# Designing a nanobody against a Roadblock/LAMTOR2 domain protein

The target was a Roadblock/LAMTOR2 domain-containing protein from Ochrophyta.

Target sequence: MSGNQANEVDEVIKELKKNKGFHGFVIMNNDGIVIRHEQMEYKTAVHHAYLVLDLCAKAKDHIRQLFEAPENEVESLRLKTSFYEMIISQHGNFTLVVVQMEEAVIPKEAAAEAEEKKAE

Starting nanobody, numbered sequentially along the chain: QVQLVESGGGLVQPGGSLRLSCAASGFTVSNYIDGWFRQDPGKEREFVAALSSGTSGTAYADSVKGRFTISRDNAKNTLYLQMNNPKPEDTAVYYCARLEYFGIISDADDYSYWGQGTQVTVSS

Co-folded model of the target and the binder:
Amino acid sequence: MSGNQANEVDEVIKELKKNKGFHGFVIMNNDGIVIRHEQMEYKTAVHHAYLVLDLCAKAKDHIRQLFEAPENEVESLRLKTSFYEMIISQHGNFTLVVVQMEEAVIPKEAAAEAEEKKAE
Amino acid sequence: QVQLVESGGGLVQPGGSLRLSCAASGFTVSNYIDGWFRQDPGKEREFVAALSSGTSGTAYADSVKGRFTISRDNAKNTLYLQMNNPKPEDTAVYYCARLEYFGIISDADDYSYWGQGTQVTVSS
Repeated sequence: MSGNQANEVDEVIKELKKNKGFHGFVIMNNDGIVIRHEQMEYKTAVHHAYLVLDLCAKAKDHIRQLFEAPENEVESLRLKTSFYEMIISQHGNFTLVVVQMEEAVIPKEAAAEAEEKKAE
Repeated sequence: QVQLVESGGGLVQPGGSLRLSCAASGFTVSNYIDGWFRQDPGKEREFVAALSSGTSGTAYADSVKGRFTISRDNAKNTLYLQMNNPKPEDTAVYYCARLEYFGIISDADDYSYWGQGTQVTVSS
């Protein structure tokens, strides 16, 4: 990554870290080469980079079958599991994956039950 | 530099109950996953349960689902494992652990911090 690109990336990362749920990131190029990663081992970053690029390629293919230009371009993907949320964004030759952990996943029924128990 | 200390192990009868505690001290990151693992002598550590810090996300090994419950008291910075209806095969040294990096929650090798362990023995 060249000097001007590195400065822009640092500023983006600084903004991402303001999110309370921030739990790491990986940046890769279109060939799956990890450019930068935090809060994960390198082998984890490489493994996820490979799978994320495959997922993005398939998502783009399917969206292009569902919609016509100009509404057929995928700008980002957001995936949520029981433990993590992954926000995947592609720009030019680079893909950014941000890993987050969020508290707002609790079902409303379960939250209401917990509130009633505390009120007792 | 997180420090983890387990307590609450001991002898329990099948069908009874036991609650393990893991007191955490030291601060590193605000988002992490806490887990319980167990180990028989000469065997690899086996995943038991995990709980995320930032969500209500939980995971359990199939062998303990419906019997064990993982929870946390954030005010006390303490992780719990409630062991209901324990079986002889649950006999093991139980470890609490903390995963601070993004990783595989059931893979012991991904956890950065470990307690010393507490022995649980299930006998009739």

All structures and outcomes described here were predicted by a model, and none was measured in the lab.

Round 1. S30D and G103M made the nanobody far less likely to bind, by the model, and the starting design remained the current lead. Binder Ser30 in CDR1 had grazed target Lys20, and binder Gly103 in CDR3 had grazed target Tyr84. The variant could not be placed reliably, so its contacts were unknown. Glycine fits where other residues cannot, and methionine may have crowded the loop, though the new aspartate could also have been responsible.

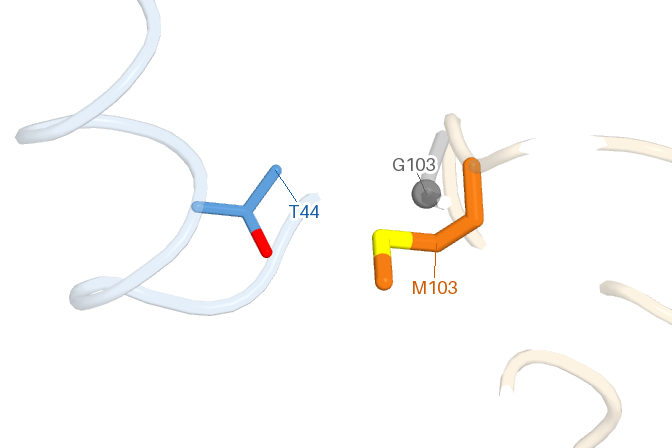
G103M beside target Thr44, with the old side chain in gray, the new one in orange and target residues in blue. Here and below, any dashes link polar atoms that lie close in one sampled model; the discussion ignores those that don't recur across predictions.

Round 2. With A50Y and Y101R, predicted affinity was much lower, and neither was kept. Binder Ala50 in CDR2 had rested against target Phe83, while binder Tyr101 in CDR3 lay on target Gln39 and Met40. No dependable pose emerged. Tyrosine may have been too large for the space beside Phe83, and arginine brought a charge to a contact between uncharged residues.

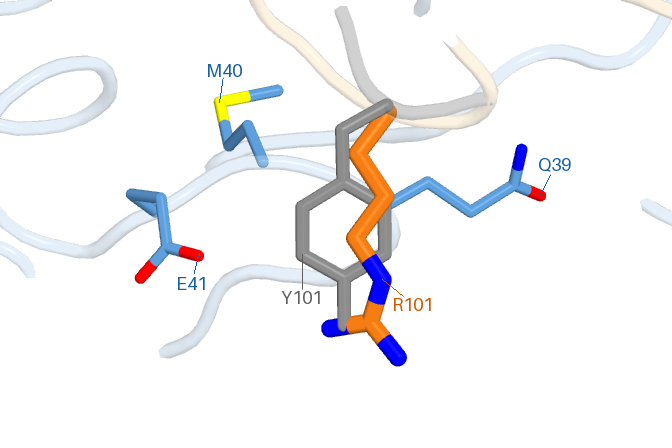
Y101R overlaid on the earlier pose, with target Gln39, Met40 and Glu41.

Round 3. N31Y and L99F were predicted to destabilize the complex severely and were dropped. Binder Asn31 in CDR1 had hydrogen-bonded to the backbone of target Lys20 and Phe22, touched Gly21 and Met101, and bonded to His23 through its own backbone. Binder Leu99 in CDR3 had only brushed target Tyr84. Either new aromatic ring might have been hard to accommodate, but the variant's placement was too uncertain to tell.

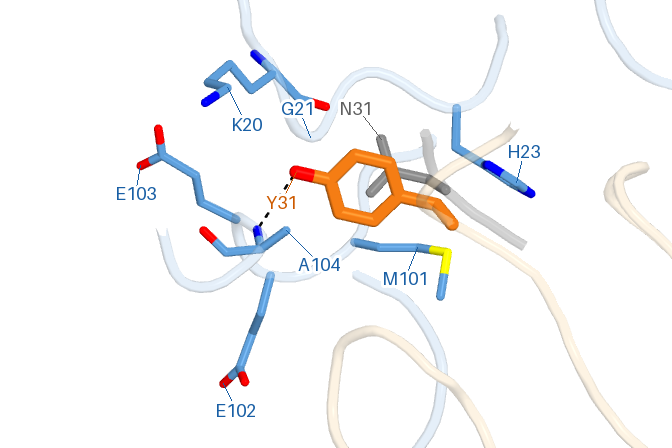
N31Y among target Lys20, Gly21, His23 and Met101 to Ala104.

Round 4. The variant carrying S56E and F102A was much less likely to bind, by the model, leaving the current lead unchanged. Binder Ser56 in CDR2 had no consistent contact. Binder Phe102 in CDR3, however, had nestled among target Met40, Thr44, His48, Tyr84 and Val99, with a backbone-to-backbone hydrogen bond to Gln39. Although no trustworthy pose was found, alanine probably left too much of this largely hydrophobic pocket empty.

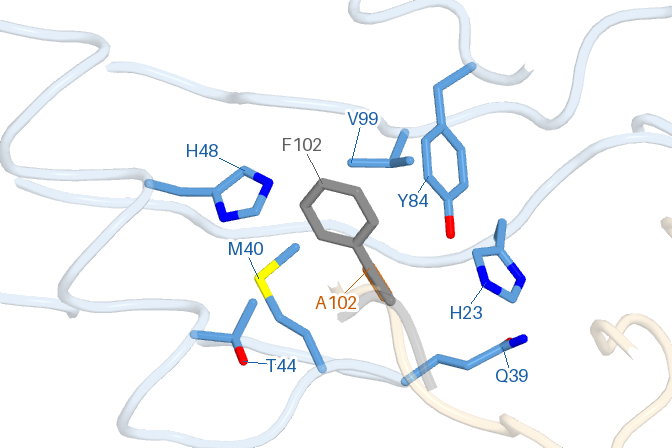
F102A with target His23, Gln39, Met40, Thr44, His48, Tyr84 and Val99.

Round 5. S52L and I105R lowered predicted affinity sharply and were discarded. Binder Ser52 in CDR2 and Ile105 in CDR3 had both leaned on target Phe83. The model could not settle on a pose for the variant. Leucine may have overfilled one side of the ring's seat, while arginine replaced a compact nonpolar contact with a long, charged chain.

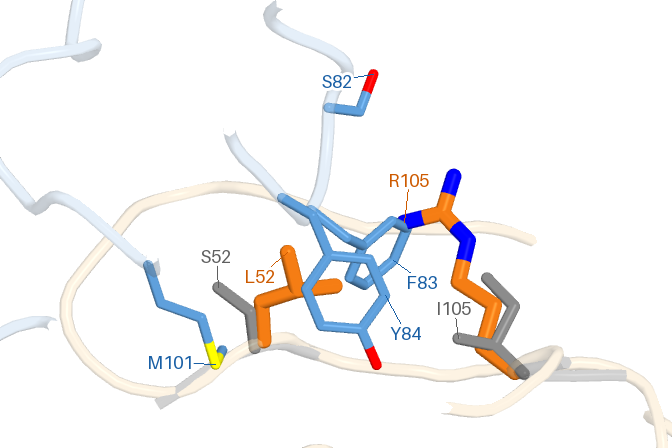
S52L and I105R overlaid on the earlier pose, with target Ser82, Phe83, Tyr84 and Met101.

Round 6. Together, S56G, Y101G and F102V were predicted to destabilize the complex, so the starting design stayed the current lead. Binder Ser56 had no steady partner, but Tyr101 had covered target Gln39 and Met40, and Phe102 had filled the neighbouring pocket. The variant's pose was unreliable. Glycine at binder position 101 removed a contacting side chain and may have loosened CDR3, although no single substitution could be blamed.

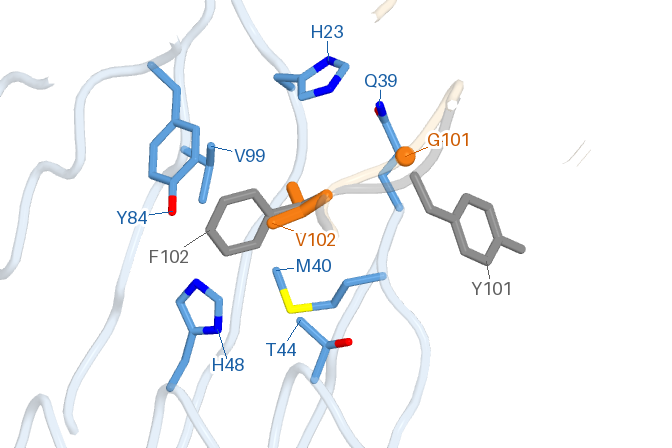
F102V and Y101G with target His23, Gln39, Met40, Thr44, His48, Tyr84 and Val99.

Round 7. Predicted affinity fell steeply with N31T and A59W, and both were set aside. Binder Asn31 had bonded to the backbone of target Lys20 and Phe22, and binder Ala59 in CDR2 had sat against target Phe83. No convincing pose was obtained. Tryptophan plausibly crowded Phe83, and the short, branched threonine may have covered target Gly21 and Met101 poorly.

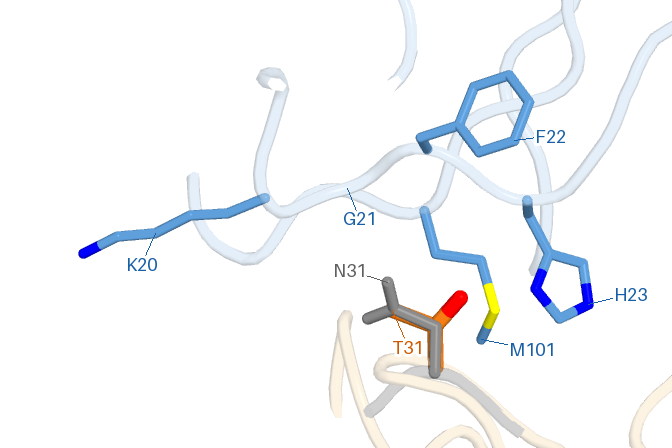
N31T overlaid on the earlier pose, with target Lys20 to His23 and Met101.

Round 8. N31L and Y101L were predicted to stabilize the complex, and this variant became the current lead. Binder Leu31 lost the hydrogen bonds Asn31 had made but still lay against target Gly21 and Met101. Binder Leu101 kept the contact with target Gln39 and gave up Met40. Neither the asparagine's bonds nor the tyrosine's ring was therefore essential. Leucine may suit the nonpolar Met101 side chain and costs less to remove from water than asparagine, but the gain belonged to the pair.

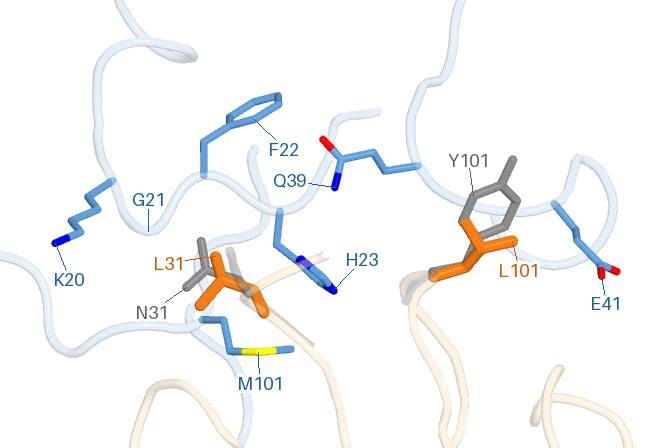
N31L and Y101L with target Lys20 to His23, Gln39, Glu41 and Met101.

Round 9. Adding G54S, T55N and S112N raised predicted affinity, and all three were carried forward. In CDR2, binder Gly54 had only skimmed target Met101 and Glu102, whereas Ser54 touched Glu102 and hydrogen-bonded to it. Binder Thr55 had contacted Glu102 and bonded to the backbone of target Ser82, while Asn55 had no lasting partner. The unchanged binder Ser56 also gained a hydrogen bond to Glu102. Serine hydroxyls are good donors to a carboxylate, so this rearrangement may explain the improvement. Binder position 112 in CDR3 made no steady contact before or after.

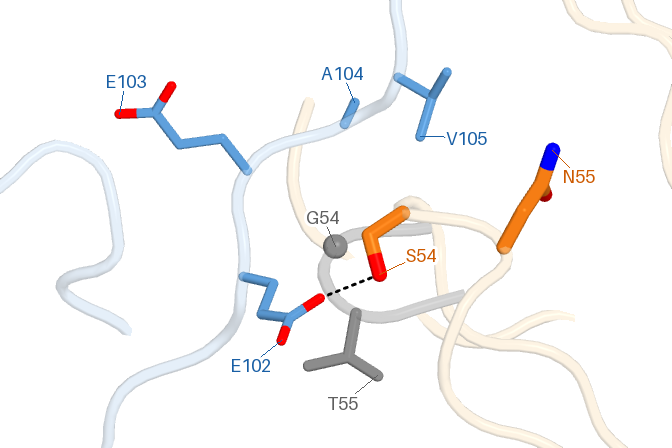
G54S and T55N, with the old binder overlaid on the new pose, beside target Glu102 to Val105.

Round 10. L31W and Y32H left the nanobody far less likely to bind, by the model, and were not retained. In the current lead, binder Leu31 touched target Gly21, Met101 and Glu103, and Trp31 extended this to Lys20. Binder His32 brushed target His23 as well as Met101, which Tyr32 had grazed. Meanwhile, binder Ile33 lost its contact with target Tyr84. The larger ring may have shifted CDR1, so a wider footprint need not mean a better fit.

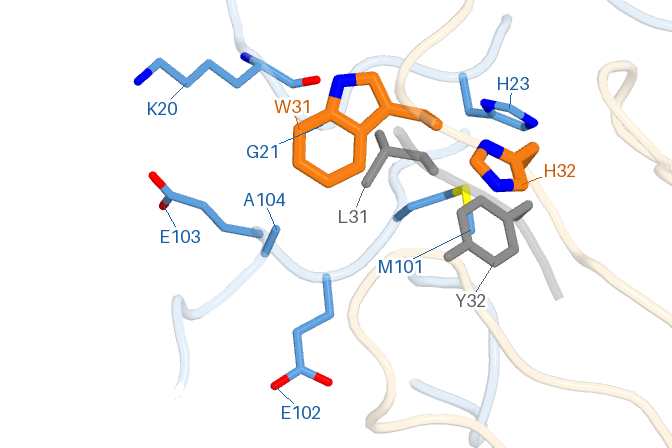
L31W and Y32H with target Lys20, Gly21, His23 and Met101 to Ala104.

Round 11. With F102V and I105V, predicted affinity was higher, giving a new current lead. Binder Val102 kept the backbone bond to target Gln39 and the contacts with Met40, Tyr84 and Val99, trading Thr44 and His48 for His23. Binder Val105 stayed against target Phe83, as Ile105 had, while binder Leu31 lost target Glu103. These smaller hydrophobic side chains may have let CDR3 seat more comfortably. F102V had also appeared in round 6, which suggests that its companions or the earlier background caused that setback.

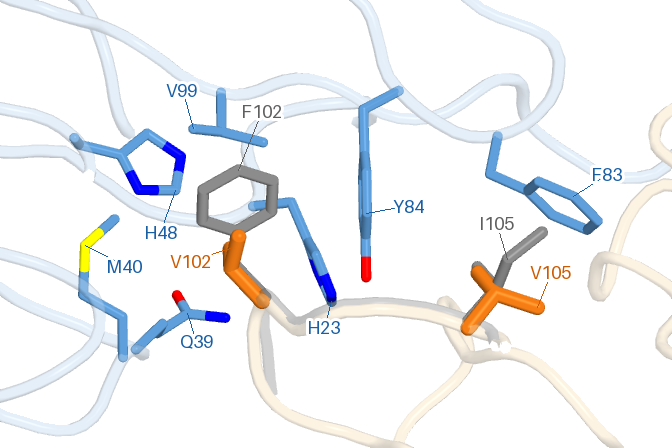
F102V and I105V with target His23, Gln39, Met40, His48, Phe83, Tyr84 and Val99.

Round 12. S52F, A59W and L101N were predicted to destabilize the complex greatly, and the current lead stood. Binder Ser52 and Ala59 had flanked target Phe83, and binder Leu101 had touched target Gln39. The variant had no credible pose. As in rounds 5 and 7, added bulk around Phe83 was a reasonable suspect, though asparagine also took away leucine's nonpolar surface.

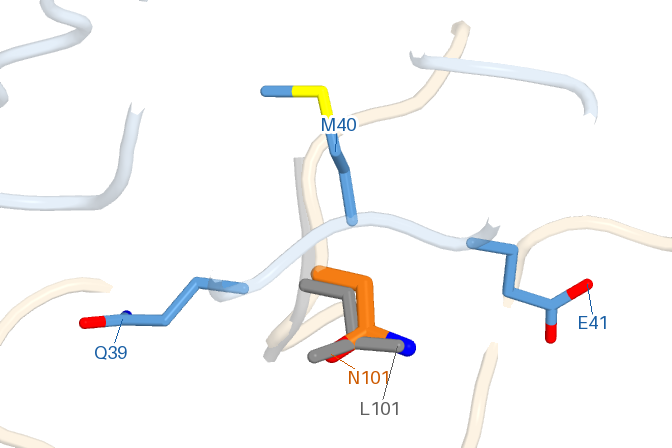
L101N overlaid on the earlier pose, with target Gln39, Met40 and Glu41.

Round 13. L31W, T58V and E100L gave much lower predicted affinity and were rejected. Binder Trp31 kept leucine's contacts with target Gly21 and Met101, added Lys20 and Glu103, and hydrogen-bonded to the Glu102 backbone. In CDR2, binder Val58 grazed only target Phe83, where Thr58 had also grazed Ser82. In CDR3, binder Leu100 preserved the backbone bond that Glu100 had made to target His23. These contacts did not explain the drop, although Trp31 was shared with round 10.

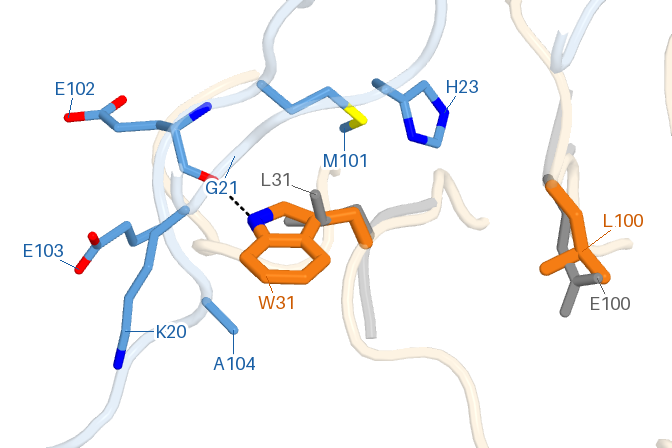
L31W and E100L with target Lys20, Gly21, His23 and Met101 to Ala104.

Round 14. By the model, T58W and A59F made binding far less likely, so neither was adopted. Binder Thr58 had lightly touched target Ser82 and Phe83, and binder Ala59 had rested on Phe83. The variant could not be positioned with any certainty. Aromatic rings can stack favorably, but there was probably too little room for them here.

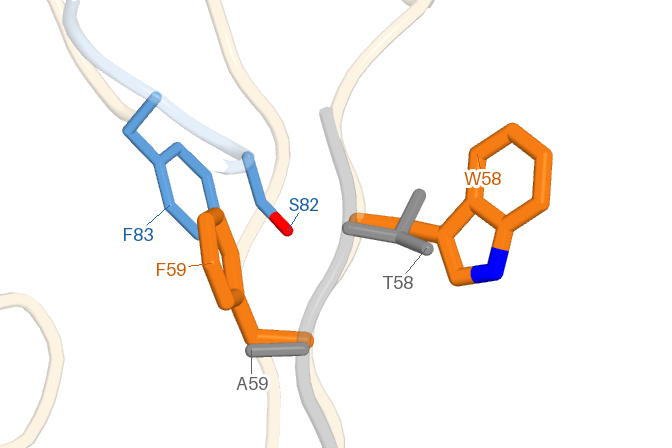
A59F and T58W overlaid on the earlier pose, with target Ser82 and Phe83.

Round 15. Y32H, S56M and V105E were predicted to destabilize the complex heavily, and the current lead was kept. Binder Tyr32 had skimmed target Met101, Ser56 had bonded to target Glu102, and Val105 had lain against target Phe83. No reliable pose resulted. Methionine lacks serine's hydroxyl, and glutamate would put a charge against a nonpolar ring, so either could have contributed, as could the histidine.

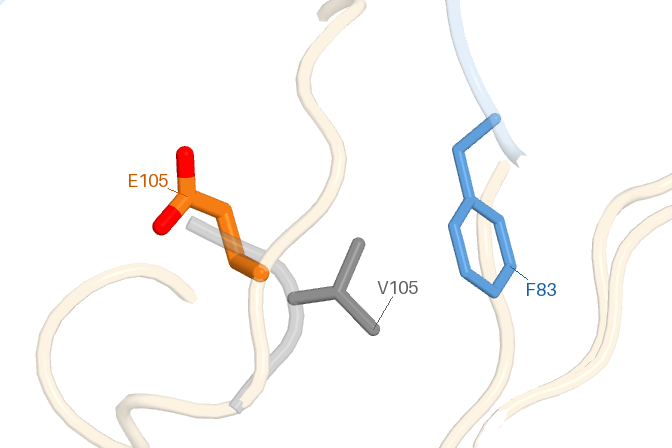
V105E overlaid on the earlier pose, with target Phe83.

The best design overall came from round 11 and carried N31L, G54S, T55N, Y101L, F102V, I105V and S112N. Its predicted affinity was far higher than that of the starting nanobody, and its interface was modelled with moderate confidence.

Final nanobody: QVQLVESGGGLVQPGGSLRLSCAASGFTVSLYIDGWFRQDPGKEREFVAALSSSNSGTAYADSVKGRFTISRDNAKNTLYLQMNNPKPEDTAVYYCARLELVGIVSDADDYNYWGQGTQVTVSS

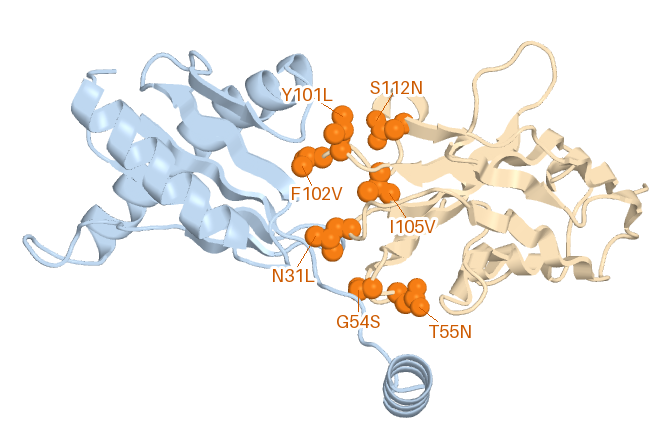
The whole final complex, with the target in pale blue, the binder in pale orange and side chains that differ from the start as orange spheres.

The predictions favored a snug surround for target Phe83, made of small binder residues Ala50, Ser52 and Ala59 with hydrophobic Ile33 and Val105. They also favored a compact hydrophobic residue at binder position 102, with valine touching target His23, Met40, Tyr84 and Val99. Leucine suited binder position 31, against target Gly21 and Met101, and position 101, against target Gln39.

Polar contacts completed the modelled interface. The backbones of binder Glu100, Val102 and Gly103 bonded to target His23, Gln39 and Tyr84, respectively. Binder Ser54 touched target Glu102 and Ser56 hydrogen-bonded to it, while binder Asp110 formed a salt bridge with target Lys43.

The predictions argued against bulky residues at binder positions 50, 52 and 59, aromatic rings at 31, charge at 105, and trimming 101 to glycine or 102 to alanine. Because every round combined substitutions, these preferences remain inferences about individual positions.